# A nanobody against a fasciclin-like protein

The binder covers a surface where helices, strands and loops bring leucine, alanine and phenylalanine side chains together, with serines and acidic residues nearby. The target is a secreted and surface protein containing fasciclin-like repeats, from Flavobacteriaceae. All structures and binding effects here are computed, and none is measured.

Target sequence: MKIKNYVGVAFTAVALFIGQATFAQYDKAEKTIVETAIATEDLSTLVAAVKAADLVDALSSEGPFTVFAPTNTAFEALPEGTVTTLLKPENKSALAGILTYHVVSGDVKAADVLQLIENGNATVETLAGGTLTFWTKDGKAYVQDENENSAEIIMPNVATSNGTVHVINSVLLPKK

Starting nanobody: EVQLVESGGGLVQAGGSLRLSCVASGITRPPVYAAWYRQPPGNERDWVATIFGGVTVYADSVKGRFTVSRDNAKNTLYLQMNSLEPEDTATYYCWDQRNQIWGQGTLVTVSS

Modelled complex:
């Protein structure tokens, strides 16, 4: 029987064996995902959102996680007042839903994204239960949300101590 | 070695409540994230709720009616289901993303 949520299972097996000593040599990141985002000026709106949703401790845990991190400009492209509204305490649950939609369990690198696309089943499940779909055009990689809106991955493979960050140019939104 | 066992399912009338439990064995530490899914008869498995650290996220269809919680001392994930509707009829599964395993499921039937 096919189950919609079998997405993402394929990636946990791929990460097991390549990176023992070599991983530590190439990618010894000292900062967590959250610390890396704090150090990145273009991600300051995302950091404010993560703090407002009480996700700092969760995203600082052992992982691995993959985060699709919208830039400040990506947040600014949302309808006027959207970010301000989401940051209000009464909207913490909605904000958490949007933020966890940007998080995938496991370590999904750009090479894994390209492999998924080549295999014709380029869908992964997020921590919010919805899916993201990857595609490429003209040498660029994109991630599409469940509303069929796509964000470009503008800086892939930002290494952290507990996962990988891919910087994107639009905010991903789960289907209502 | 790692196993998840759901319990607490059963037959309940619409408007009723049930509390599901998912007990994890073979683990030494609670995972940072876990989730509840459900599979209605003849349909695909749908996401219900996630607990991620201390933060909970719910599918729109259950928001306000279902509450996920966790007792780390007992390695148990709970799903409190209130105001049950016939559309909530499904086999309910817990999911441990760290180990990529499902429980065996517990059937919930909501009669009208």
């Amino acid at each position: 029987m096919k189950i919609k949520n079998y997405v993402g299972v394929a990636f946990t097996a791929v990460a097991l064996f390549i990176g023992q000593a070599t991983f530590a040599q190439y990618d010894k990141a000292e900062k967590t995902i959250v610390e890396t985002a704090i150090a990145t000026e273009d991600l300051s709106t995302l950091v404010a959102a993560v703090k407002a949703a009480d996700l700092v401790d969760a995203l600082s845990s052992e992982g691995p996680f993959t985060v699709f991190a919208p830039t400040n400009t990506a947040f600014e492209a949302l309808p006027e007042g959207t970010v301000t509204t989401l940051l209000k305490p009464e909207n913490k649950s909605a904000l958490a839903g949007i933020l966890t939609y940007h998080v995938v369990s496991g370590d999904v690198k750009a090479a894994d994204v390209l492999q998924l696309i080549e295999n014709g089943n380029a869908t992964v499940e997020t921590l919010a239960g919805g899916t993201l779909t990857f595609w490429t055009k003209d040498g660029k990689a994109y991630v599409q949300d469940e509303n069929e809106n796509s964000a470009e991955i503008i800086m892939p493979n930002v290494a952290t101590s507990n996962g990988t960050v891919h910087v994107i140019n639009s905010v991903l939104l789960p289907k209502k | 070695e790692v196993q998840l066992v759901e319990s607490g399912g059963g037959l309940v009338q619409a408007g009723g409540s049930l509390r599901l439990s998912c007990v994890a064995s073979g683990i030494t530490r609670p995972p940072v994230y876990a989730a509840w899914y459900r599979q209605p008869p003849g349909n695909e498995r749908d996401w219900v709720a996630t607990i991620f650290g201390g933060v909970t996220v719910y599918a729109d269809s259950v928001k306000g009616r279902f509450t996920v919680s966790r007792d780390n001392a007992k390695n148990t994930l709970y799903l409190q289901m209130n105001s049950l509707e016939p559309e909530d009829t499904a086999t309910y599964y817990c999911w441990d993303q760290r180990n990529q395993i499902w429980g065996q499921g517990t059937l919930v039937t909501v009669s009208s």

Numbering runs sequentially along each chain and follows no antibody scheme.

At the start, the binder's CDR2 sets Phe52 against target Leu55, Ala58, Leu59, Phe65 and Leu127. Val32 and Tyr33 of CDR1 also reach target Phe65, while Gln97 of CDR3 meets target Ser105. From the framework, Tyr37 hydrogen-bonds to target Glu125, and Trp47 covers target Ala128 and Gly129.

## CDR2 and its surroundings

Changing binder Val57 to His gives a predicted loss. Valine rests against target Gly97 and Thr100, whereas the histidine candidate cannot be placed reliably. A larger, more polar ring may fit poorly against this helix.

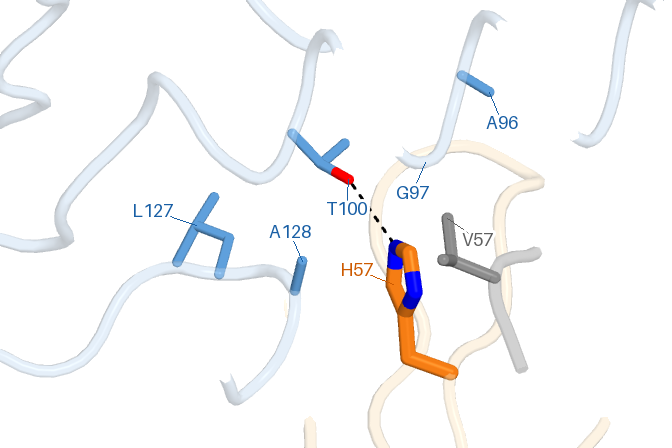
Val57 to His near target Gly97 and Thr100, with the old side chain gray, the new one orange and target residues blue. In every panel, a dashed line is a polar contact in that particular model; the text goes by what most predictions agree on, which may be fewer bonds.

Phe52 to Tyr with Gly53 to Phe comes out behind in the prediction. No dependable binding arrangement emerges. The pair brings a hydroxyl to the hydrophobic patch and a large ring where glycine only grazes target Ala58, and either could be responsible.

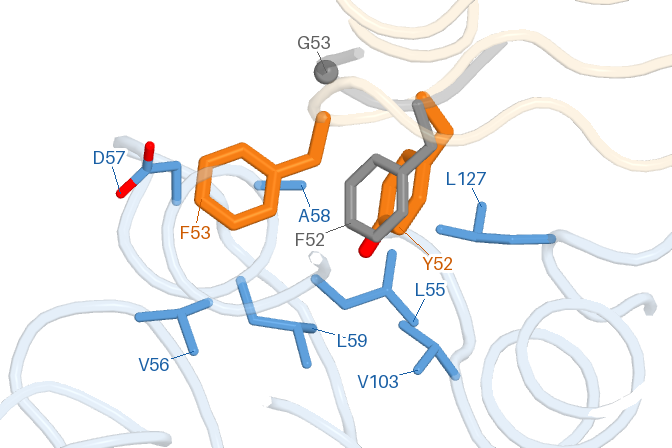
Phe52 to Tyr and Gly53 to Phe, laid onto the earlier pose beside target Leu55, Ala58, Leu59 and Leu127.

Ala34 to Met with Gly54 to Ser is predicted to improve binding and becomes the current lead. Neither residue at CDR1 position 34 keeps a target contact, and the new CDR2 serine just brushes target Asp54. Elsewhere, binder Val57 gains contact with target Ala128, and binder Gln97 gains a hydrogen bond to target Ser105. The benefit may be indirect, and neither change can claim it alone.

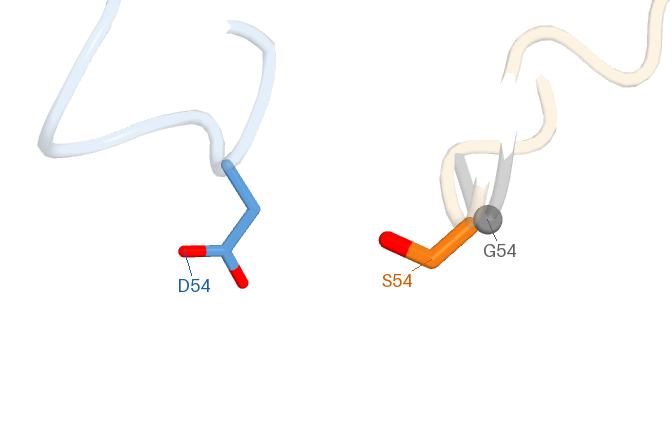
Gly54 to Ser beside target Asp54.

## CDR1 and CDR3 around target Ser105

Val32 to Ile with Gln97 to Phe produces a large predicted loss. In the current lead, Val32 touches target Ala58 and Ser61, and Gln97 hydrogen-bonds to target Ser105. With both side chains enlarged and the amide gone, the binder's placement becomes uncertain.

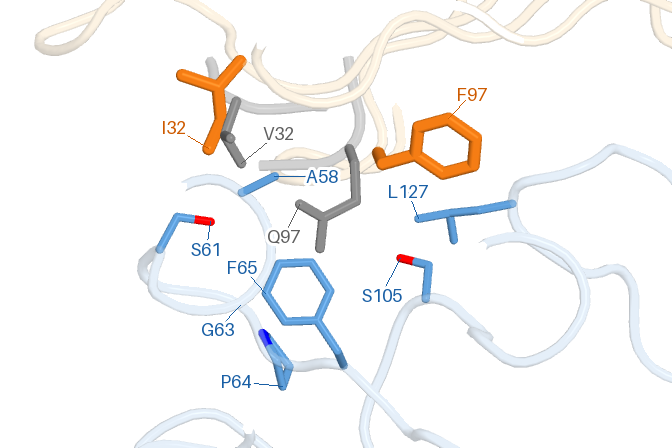
Val32 to Ile and Gln97 to Phe among target Ala58, Ser61, Phe65, Ser105 and Leu127.

Gln97 to Phe alone also comes out far behind in the prediction. It again leaves no reliable placement, so this change is enough to disrupt the current lead's modelled interface. The ring may lack room near target Ser105, and it cannot make glutamine's side-chain hydrogen bonds.

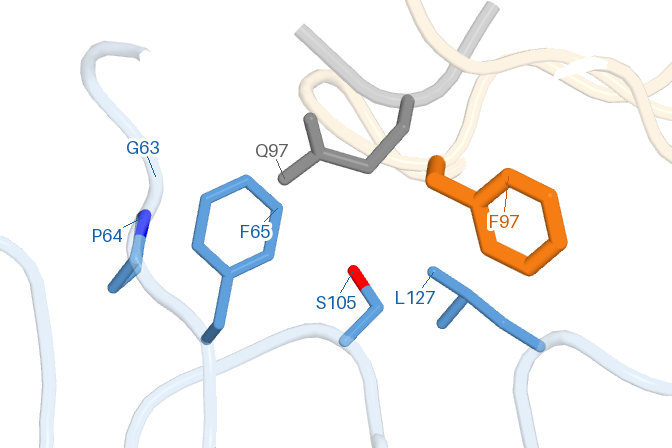
Gln97 to Phe near target Phe65, Ser105 and Leu127.

With Tyr33 to Lys, the nanobody is predicted to bind much more weakly. Tyrosine lies against target Ser105 and Leu127, while the lysine candidate has no well-defined position. Burying a charge beside the leucine is a plausible cost.

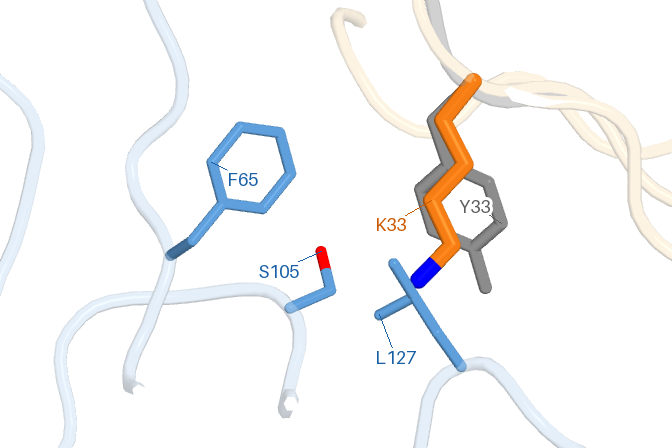
Tyr33 to Lys, laid onto the earlier pose beside target Phe65, Ser105 and Leu127.

Val32 to Ile with Tyr33 to Ala brings a predicted gain, and both changes are carried forward. Isoleucine keeps the contacts with target Ala58 and Ser61, while alanine gives up those of tyrosine. Binder Trp95 now reaches target Leu127, binder Gln100 hydrogen-bonds to target Ser105, and binder Val57 meets target Gly97. Removing the bulky ring may let CDR3 approach, although this pair does not separate the two changes.

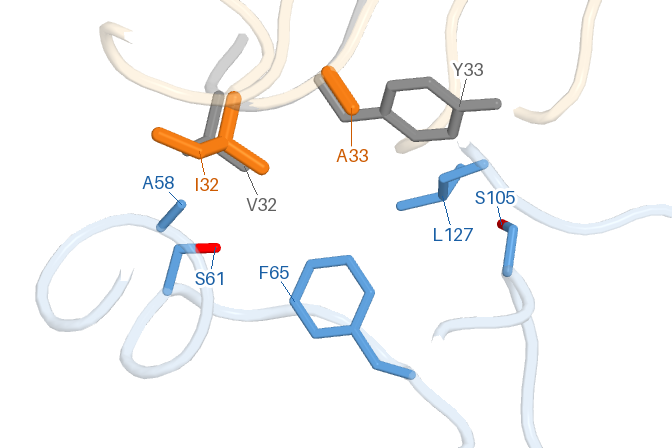
Val32 to Ile and Tyr33 to Ala with target Ala58, Ser61, Ser105 and Leu127.

## The patch around target Phe65 and Leu127

Phe52 to Tyr with Gln100 to Tyr is far inferior by the score. The changes affect both the ring on the hydrophobic patch and a CDR3 hydrogen bond to target Ser105, and no trustworthy complex results. Both candidates carrying Tyr52 lose, which casts suspicion on the hydroxyl without isolating it.

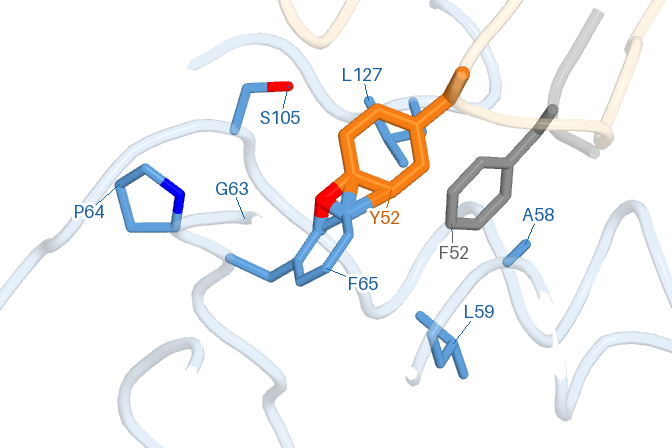
Phe52 to Tyr among target Ala58, Leu59, Phe65 and Leu127.

Phe52 to Ile with Gly53 to Lys is predicted to impair binding severely. Isoleucine retains target Ala58 and Leu127 but misses Leu55, Leu59 and Phe65. Lysine settles against target Ala58, which binder Ile32 no longer touches, and binder Val57 loses target Thr100. The smaller side chain at position 52 probably covers too little of the patch, though lysine may contribute.

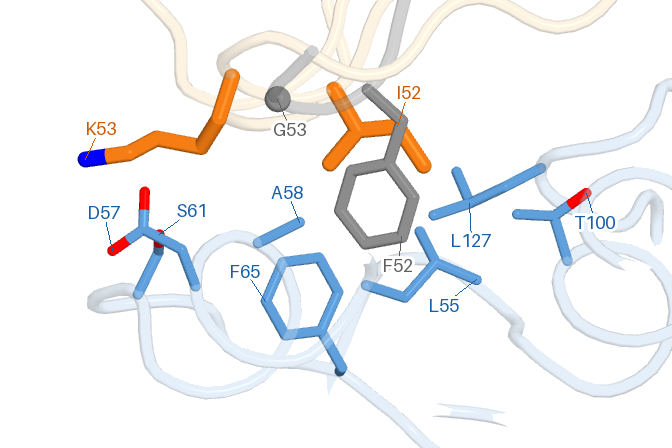
Phe52 to Ile and Gly53 to Lys near target Leu55, Ala58, Phe65 and Leu127.

Gln97 to Phe, now made alongside Ile32 and Ala33, yields a large predicted gain and becomes the current lead. Here glutamine touches target Phe65 and hydrogen-bonds to target Ser105 and the Pro64 backbone. Phenylalanine instead lies against target Ser105 and Leu127, bonding to Ser105 through its own backbone. Binder Ile32 gains target Phe65, binder Val57 trades target Thr100 for Ala96, and binder Trp95 and Gln100 lose their recent contacts.

This candidate differs from the earlier Ile32 and Phe97 candidate only in having alanine instead of tyrosine at position 33. The likely explanation is that Tyr33 and Phe97 compete for the same space over target Ser105 and Leu127.

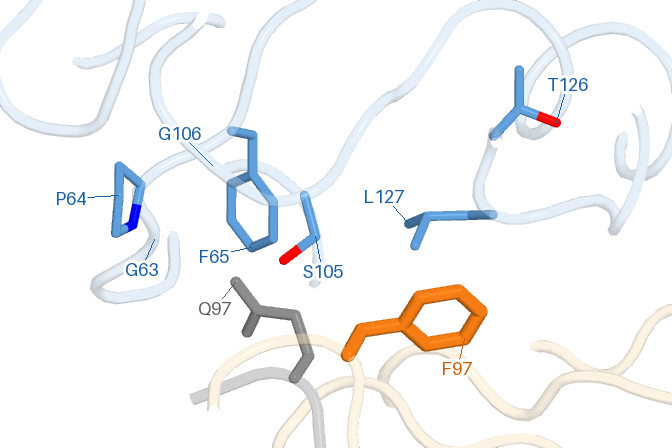
Gln97 to Phe with target Pro64, Phe65, Ser105 and Leu127.

## CDR1 and CDR3 from target Glu62 to Leu127

Asn99 to Ser comes out behind in the prediction. Neither side chain at this CDR3 position holds a target contact, so the contacts do not explain the loss.

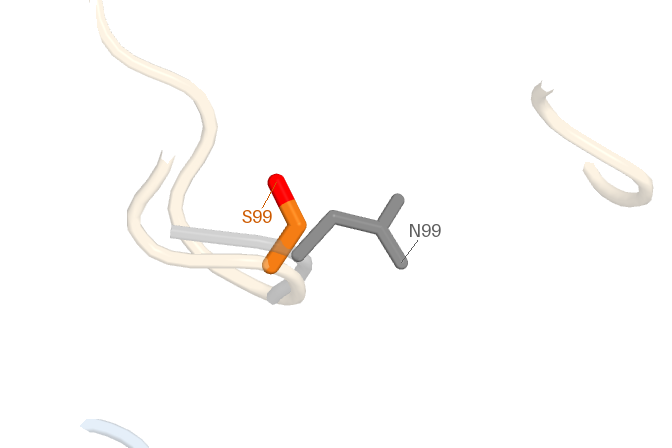
Asn99 to Ser, with no target residue close enough to draw.

Arg29 to Tyr with Asn99 to Ser leaves predicted binding about unchanged. CDR1 loses its salt bridge from Arg29 to target Glu62, and neither new residue engages the target steadily. Why the serine's earlier cost does not appear here is unclear.

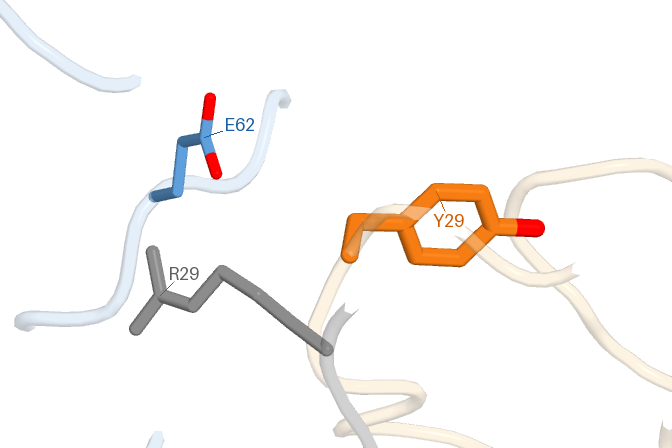
Arg29 to Tyr near target Glu62.

Arg29 to Tyr alone is also roughly level in the prediction, and the current lead keeps arginine. The salt bridge again disappears without a replacement. It may be worth little because charged groups give up favorable interactions with water when they pair.

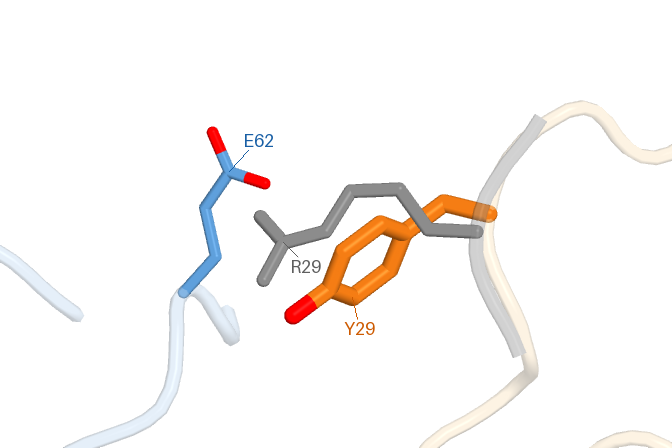
Arg29 to Tyr beside target Glu62.

Ala33 to Asn with Gln100 to Lys causes a large predicted loss. In the current lead, Ala33 touches target Leu127 and Gln100 has no lasting contact, while the candidate cannot be positioned with confidence. A larger, polar residue at position 33 could disturb packing around the leucine, but the added charge is not ruled out.

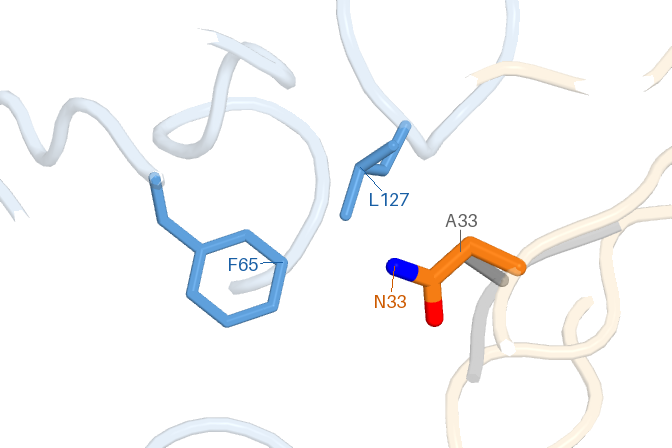
Ala33 to Asn near target Phe65 and Leu127.

Arg98 to Glu makes little predicted difference and is not kept. This CDR3 arginine also forms a salt bridge with target Glu62, whereas glutamate only skims target Gly63 and Ser105. Tolerance of a reversed charge suggests that this bridge, too, contributes little.

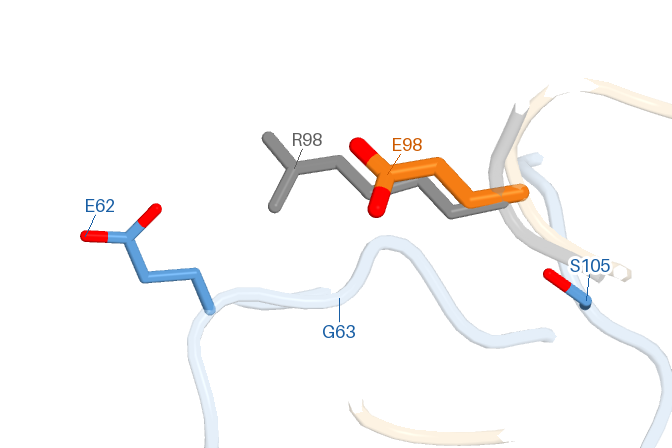
Arg98 to Glu with target Glu62, Gly63 and Ser105.

Pro31 to Leu with Asn99 to Ser is predicted to bind more weakly. Neither position contacts the target consistently, yet binder Arg29 loses its salt bridge and binder Ile32 loses target Phe65. Replacing the rigid proline may reshape CDR1, although Ser99 alone already carries a cost.

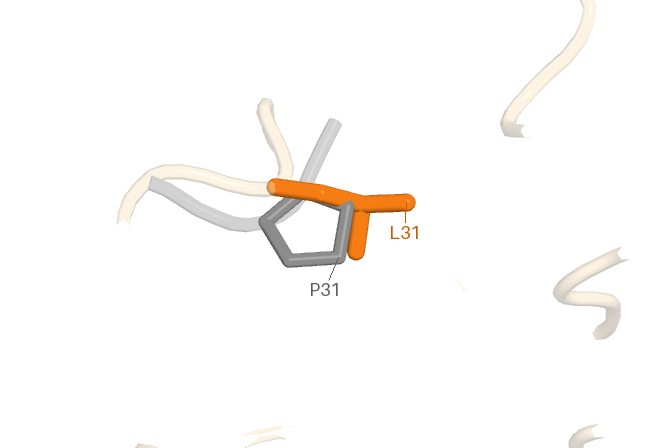
Pro31 to Leu, with no target residue near enough to show.

Phe97 to Leu falls far behind in the prediction. Leucine touches target Phe65 and Ser105 but lacks the ring's contact with target Leu127 and the backbone hydrogen bond to Ser105. Binder Thr50 also loses its packing against target Leu127, as does binder Val57 against target Gly97. Hydrophobicity alone seems insufficient, and the ring's reach and flat shape probably matter.

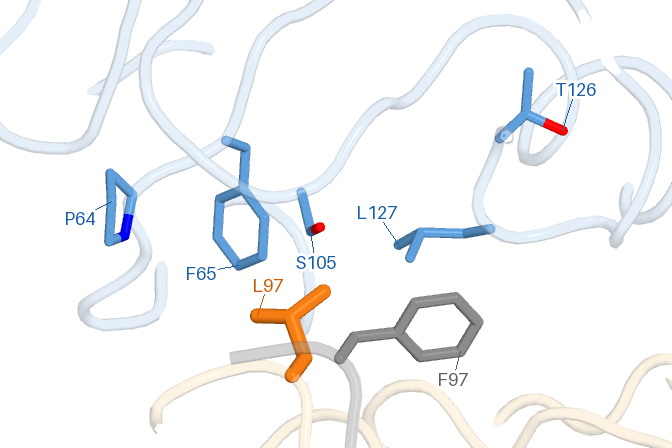
Phe97 to Leu among target Phe65, Ser105 and Leu127.

Arg29 to Tyr with Pro31 to Leu is inferior by the score. The bridge from position 29 to target Glu62 goes, and binder Ile32 again leaves target Phe65. Since Tyr29 alone is about neutral, the loss points to Leu31, consistent with proline holding CDR1 in a useful shape.

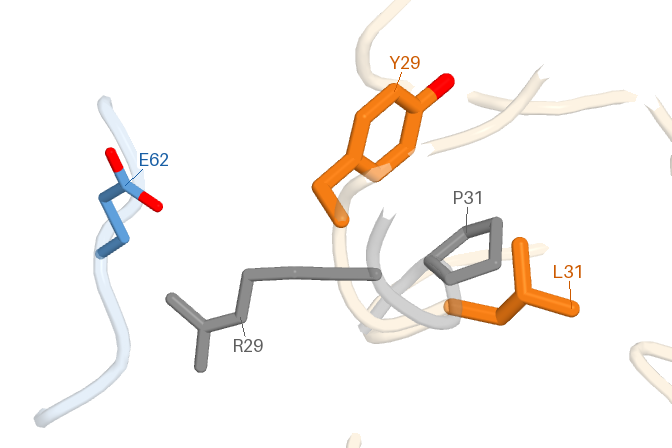
Arg29 to Tyr and Pro31 to Leu with target Glu62.

## The whole interface

The best design carries Val32 to Ile, Tyr33 to Ala, Ala34 to Met, Gly54 to Ser and Gln97 to Phe. It comes out far ahead of the start in the prediction, with a confidently modelled interface.

Final nanobody: EVQLVESGGGLVQAGGSLRLSCVASGITRPPIAMAWYRQPPGNERDWVATIFGSVTVYADSVKGRFTVSRDNAKNTLYLQMNSLEPEDTATYYCWDFRNQIWGQGTLVTVSS

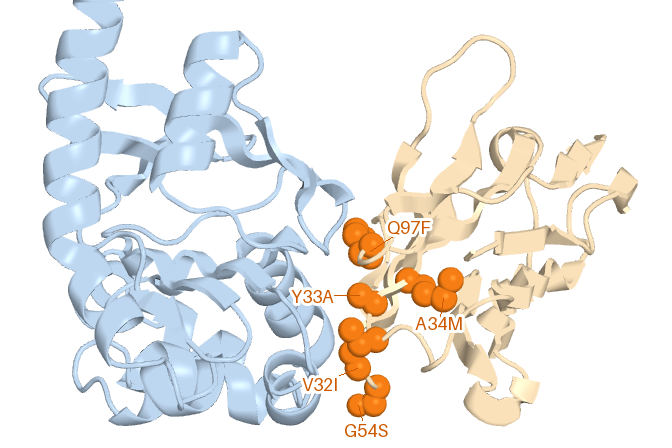
The final complex, with the target pale blue, the binder pale orange and side chains that differ from the start as orange spheres.

The predictions favor two phenylalanines on the binder: Phe52 across target Leu55, Ala58, Leu59, Phe65 and Leu127, and Phe97 against target Ser105 and Leu127. The second pays off with a small alanine at binder position 33. Around them, the favored design has aliphatic side chains, with Ile32 on target Ala58, Ser61 and Phe65, and Val57 on target Ala96 and Gly97. Binder Tyr37, Trp47, Thr50 and Val55 add contacts whose importance is untested.

The predictions also favor keeping binder Pro31 and, less clearly, Asn99, although neither steadily touches the target. Either salt bridge to target Glu62 can be given up singly at little predicted cost. The binder choices to avoid are Tyr33 together with Phe97, leucine at 97, lysine at 33 and histidine at 57. Asparagine at 33 and replacements of Phe52 or Gly53 also look unfavorable, though that evidence comes only from paired changes.